Target, Mini-ribonuclease 3 from Bacillales: MDMNLLFYPPDKNPALIHPLVLAYVGDAIFELFIRQVVISQPNQRPNYLHRTATRYVSAKAQSKALEQWLPLLTEEEQDVVRRGRNAKSGSIPKNADVLEYRHSTAMECLIGYLHYKGEHARLRELLDMLINK

Starting binder, a 63-residue minibinder: SEKERLAEMILEDMRRFLAFMNRIIENLKNDGDADPAEVQEAIDYRDLKVAKFKSVADAVLSQ

The site spanned several target helices and a loop at S89 to P93. The binder's second helix made most of the contacts, meeting that loop, a hydrophobic patch (L20, V21, Y24), an acidic group (D27, E31, E108) and Y101. Its first helix reached target Y24, H50 and R51. All structures and outcomes here were computed, and none was measured in an assay.

Each round made substitutions in the reference, meaning the best binder up to that point.

## Round 1: A51I, V56W

A51I with V56W left predicted binding about the same, so the reference stayed. Both sat in the second helix. Isoleucine kept alanine's contact with target P93, while tryptophan held target L20 and Y24 and traded V21 for A23 and D27. Binder F53 lost target Y24, perhaps offsetting any gain.

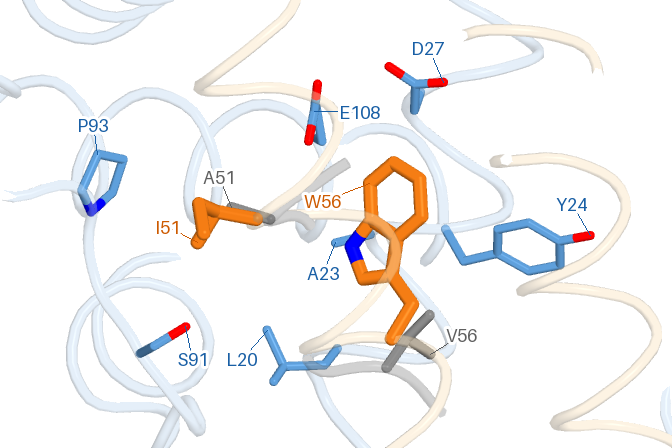
V56W and A51I near target L20, Y24 and P93, with old side chains gray, new ones orange and target residues blue. Dashes in these pictures mark polar contacts in a single prediction; a bond that most other predictions lack is treated as absent in the text.

## Round 2: E38V, E41R

The E38V and E41R variant was predicted to bind worse. In the second helix, E38 had formed a salt bridge with target R51, and E41 had grazed target T54. No reliable complex emerged, but removing two acids and adding a base near an arginine plausibly spoiled the charge match.

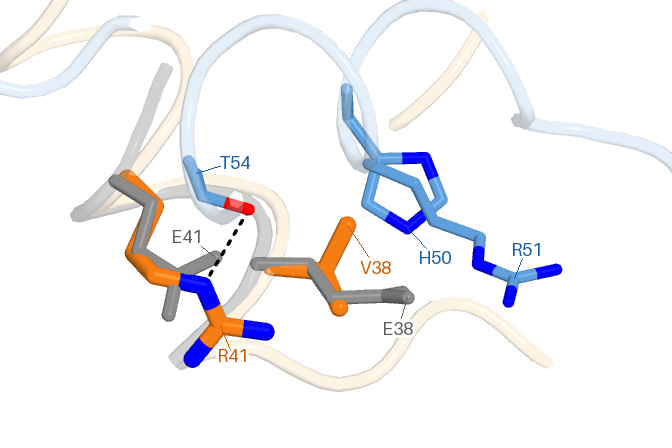
E41R and E38V beside target H50, R51 and T54.

## Round 3: M21A, S55Y

M21A plus S55Y was predicted to weaken binding. Binder M21 had rested against target H50, and binder S55 had hydrogen-bonded to the backbone of target G90. The new placement was uncertain, though tyrosine may have been too bulky beside that loop.

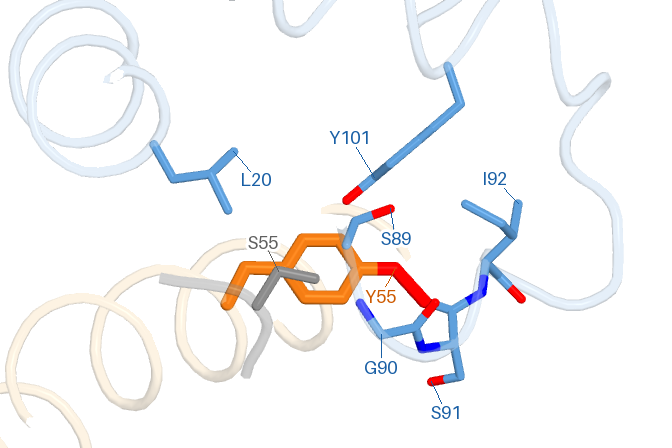
S55Y beside target S89, G90, S91 and Y101.

## Round 4: A34F, V56Y

A34F and V56Y made little predicted difference and were not kept. Tyrosine stayed on the hydrophobic patch and added a hydrogen bond to target E108, while F34, in the binder's loop, found no stable partner. Position 56 again appeared to tolerate an aromatic ring.

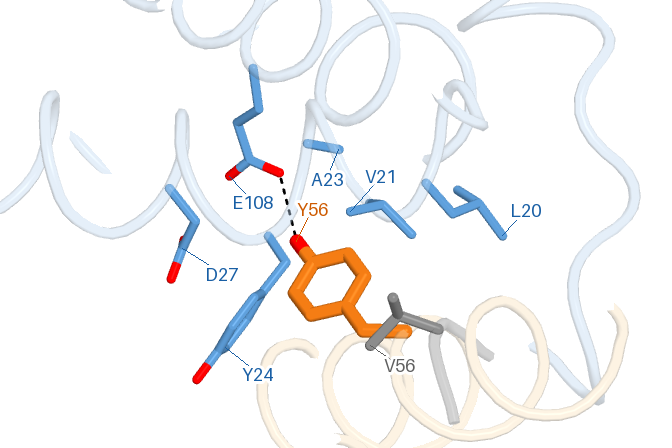
V56Y among target L20, A23, Y24 and E108.

## Round 5: I10L, L48V

With I10L and L48V, the binder was predicted to bind about as well, and the reference stood. Leucine kept the first helix's contact with target Y24. The shorter valine lost target A59 but retained Y101, which binder A51 now also touched.

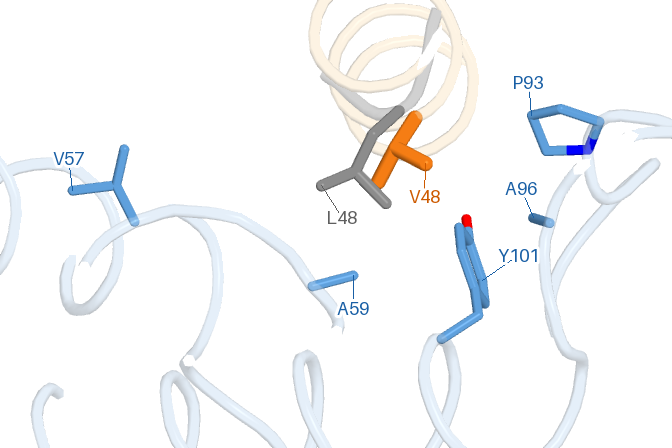
L48V near target A59, P93 and Y101.

## Round 6: K49N, S55T

K49N with S55T was less likely to bind, by the model. No dependable geometry was obtained. Neutral asparagine could not reproduce the salt bridge from binder K49 to target D27, and threonine's branch may have disturbed the hydrogen bond to target G90.

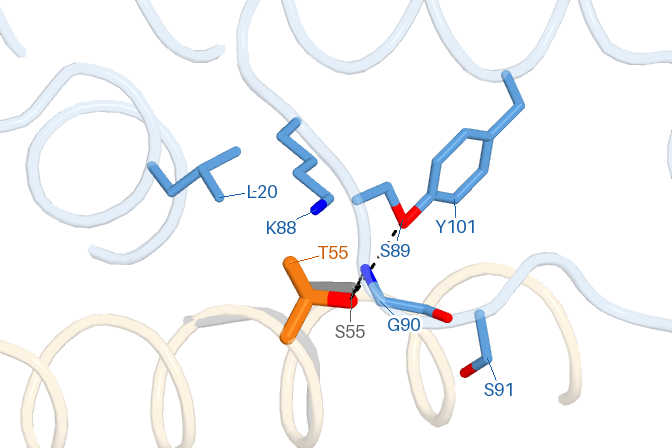
S55T against target S89, G90 and S91.

## Round 7: I24V, L48P

I24V and L48P were predicted to weaken binding. Binder I24 had touched target H50, and binder L48 had lain against target A59 and Y101. The variant could not be placed reliably. Proline, which lacks a backbone NH, probably disrupted the second helix.

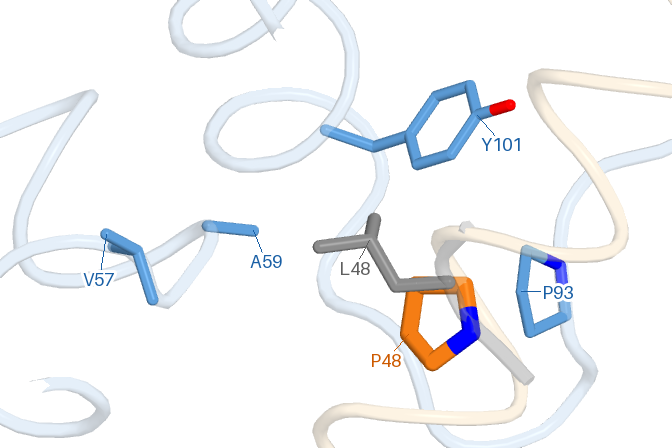
L48P near target V57, A59 and Y101.

## Round 8: D13E, S55N

D13E with S55N was predicted to bind far better and became the reference. The longer glutamate kept the hydrogen bond to target Y24 and also lay against that residue. Asparagine preserved the bond to the target's G90 backbone and added others to the S91 backbone and Y101. An amide, both donor and acceptor, seemed well suited to exposed loop backbone, although neither substitution was tested alone.

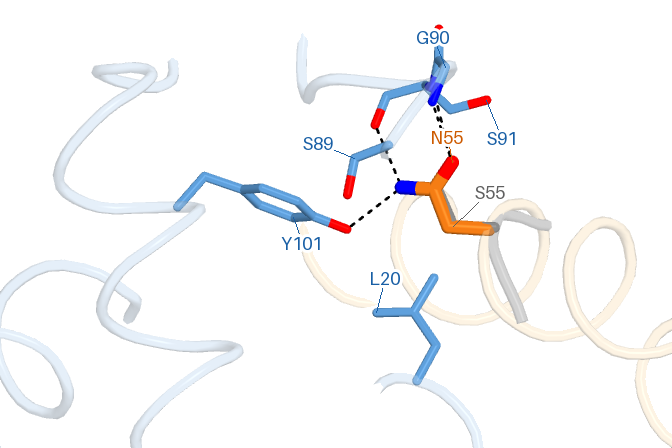
S55N with target S89, G90, S91 and Y101.

## Round 9: Y45T, L48F, K52Y

Together, Y45T, L48F and K52Y were predicted to weaken binding greatly. Binder Y45 had hydrogen-bonded to target E31, binder L48 had nestled by target A59 and Y101, and binder K52 had bonded to target Q62, S104 and E108. With no trustworthy structure, loss of those polar links was only a likely explanation.

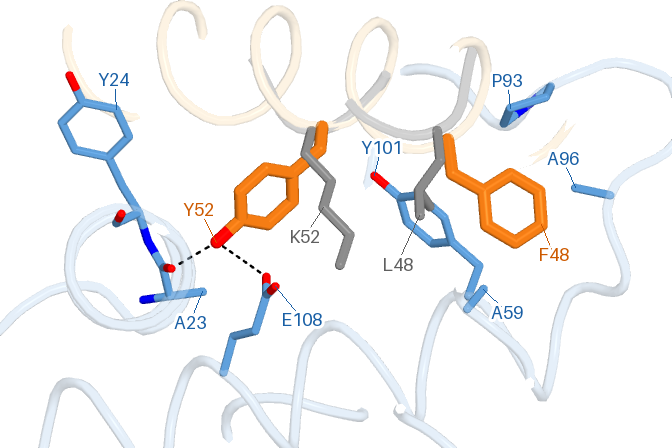
K52Y and L48F near target A59, Y101 and E108.

## Round 10: A51V, F53D

A51V and F53D made the design far less likely to bind, by the model. Binder A51 had sat against the target's S91 to P93, and binder F53 against target Y24. The new arrangement was unresolved, but replacing a ring with a carboxylate near the target's acids was plausibly costly.

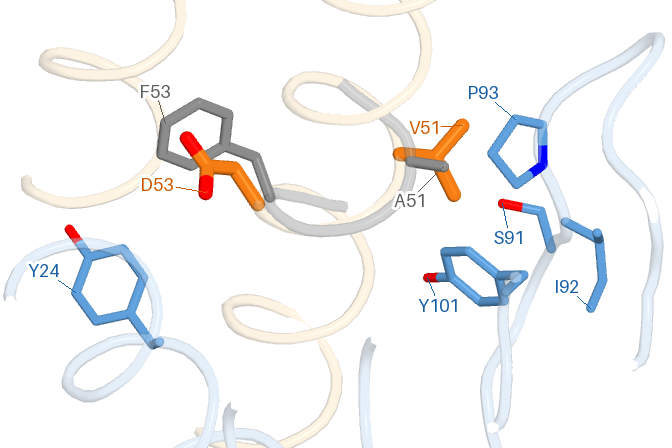
A51V and F53D with target Y24, S91 and P93.

## Round 11: M21R, L28V, A51S

M21R, L28V and A51S were predicted to strengthen binding, and all were carried forward. Serine stayed against target P93 and Y101 and added a hydrogen bond to the S91 backbone. In the first helix, position 21 still only brushed target H50 and position 28 still lacked a steady partner. The hydroxyl was thus a reasonable, unproven explanation.

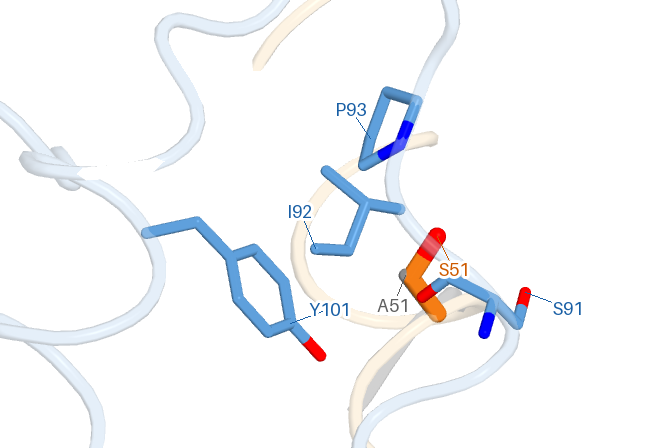
A51S beside target S91, P93 and Y101.

## Round 12: E38Y, Y45F, L48Q

The variant with E38Y, Y45F and L48Q was predicted to bind worse. Binder Y38 touched target H50 and R51 without the salt bridge, and binder F45 lacked the hydroxyl that had bonded to target E31. Glutamine gained a hydrogen bond to the target's A59 backbone but left Y101, apparently too little compensation.

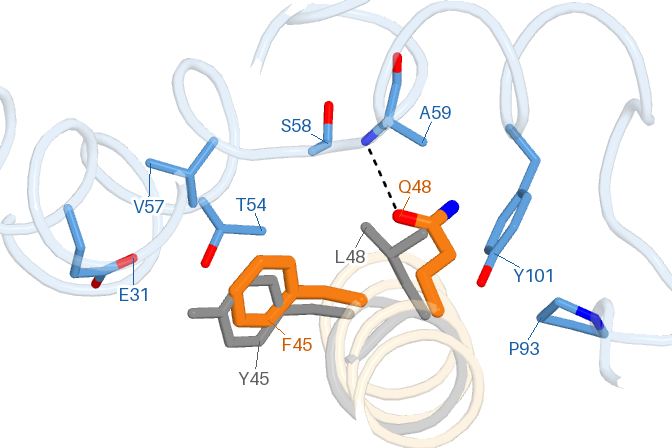
L48Q and Y45F near target E31, V57, A59 and Y101.

## Round 13: Y45M, D47S, S51G

Predicted binding was much weaker with Y45M, D47S and S51G. Methionine touched target T54 instead of E31 and V57, while the smaller residues at binder positions 47 and 51 largely withdrew from the target loop. Glycine may also have loosened the helix.

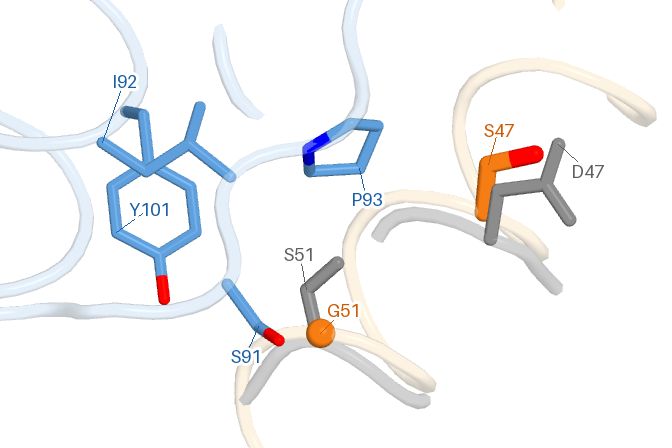
S51G and D47S beside target S91, P93 and Y101.

## Round 14: K49A, K54R

K49A with K54R was predicted to bind far worse. Alanine gave up salt bridges to target D27 and E31, and arginine did not hold lysine's contact with target S91. The lost charge pairing seemed the larger cost, though it was not isolated.

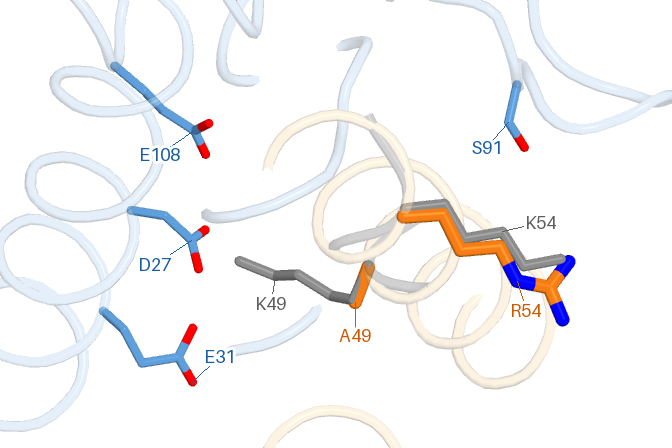
K49A and K54R with target D27, E31 and S91.

## Round 15: I10Y, E38K, S51V

By the model, I10Y, E38K and S51V made binding far less likely. The complex was too uncertain to show how tyrosine met target Y24. Lysine reversed the charge facing target R51, and valine removed the hydroxyl beside target S91, either of which could have hurt.

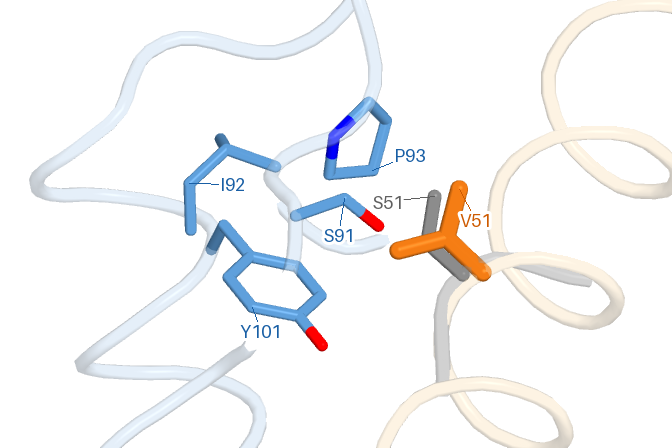
S51V near target S91, I92 and P93.

## Round 16: M9L, I10F, E38Q

M9L, I10F and E38Q were predicted to weaken binding. Binder position 9 lost a marginal contact with target Y24, which phenylalanine at 10 still touched. Glutamine remained against target R51 without a salt bridge, suggesting that charge mattered there.

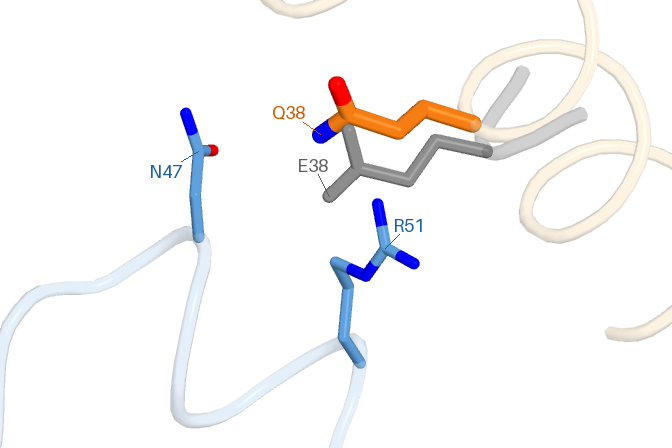
E38Q beside target N47 and R51.

## Round 17: D31T, E38Y

D31T with E38Y left predicted binding essentially unchanged and was not kept. Binder loop position 31 had no steady partner before or after. Tyrosine again gave up the salt bridge to target R51, but this time binder D35 and E41 formed their own, possibly covering the loss.

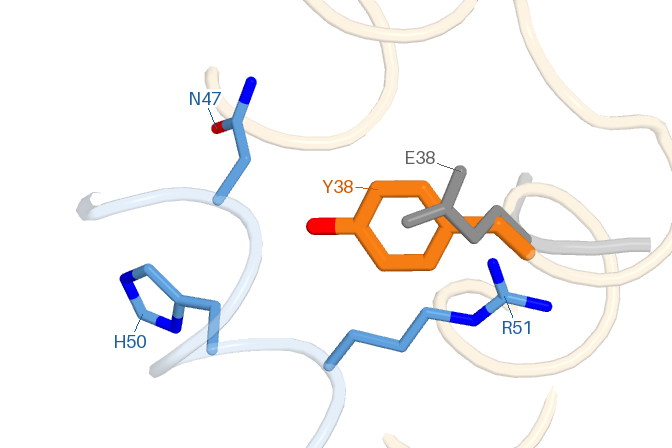
E38Y with target N47, H50 and R51.

## Round 18: L6T, F20Q

L6T with F20Q was predicted to bind better and became the reference. Neither first-helix position touched the target steadily, before or after turning polar. Binder D31 gained a hydrogen bond to target N47, but the contacts did not clearly explain the result.

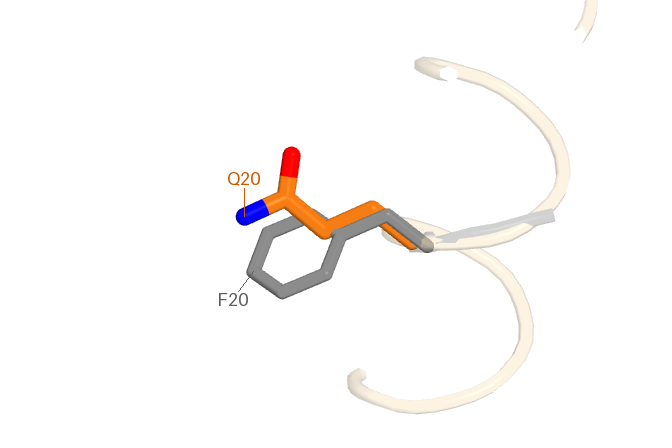
F20Q on the binder, with no target residue near enough to draw.

## The design and the site

The best design overall came from round 18 and was predicted to bind far better than the start. It carried L6T, D13E, F20Q, M21R, L28V, A51S and S55N.

Final sequence: SEKERTAEMILEEMRRFLAQRNRIIENVKNDGDADPAEVQEAIDYRDLKVSKFKNVADAVLSQ

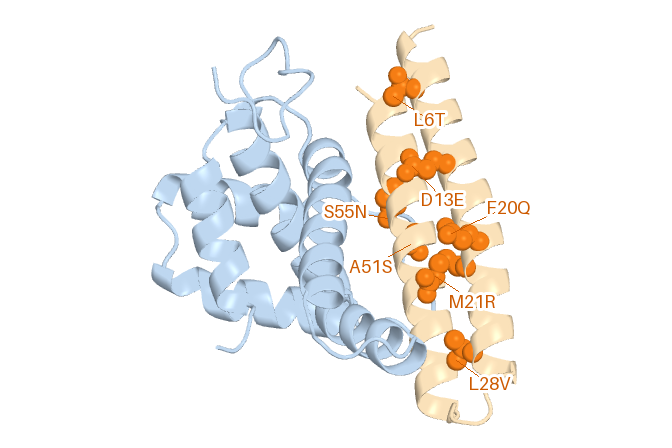
The whole final complex, with the target pale blue, the binder pale orange and side chains that differ from the start as orange spheres.

The predictions favored an interface carried by the binder's second helix. Lysines at 49 and 52 met target D27, E31 and E108, tyrosine at 45 offered a hydroxyl to target E31, and an acid at or near 38 faced target R51. Beside the target loop they favored asparagine at 55 and serine at 51, although serine's hydrogen bond was absent from the final model. Hydrophobic binder residues at 48, 53 and 56 covered target Y101 and the L20 to Y24 patch, supported by glutamate at binder position 13. Position 56 accepted larger rings without evident gain.

The models argued against removing those lysines or the tyrosine, leaving target R51 without an acid, putting a charge at binder position 53, using tyrosine or threonine at 55, and placing proline or glycine in the second helix. Because substitutions always came in groups, each of these preferences remained an inference.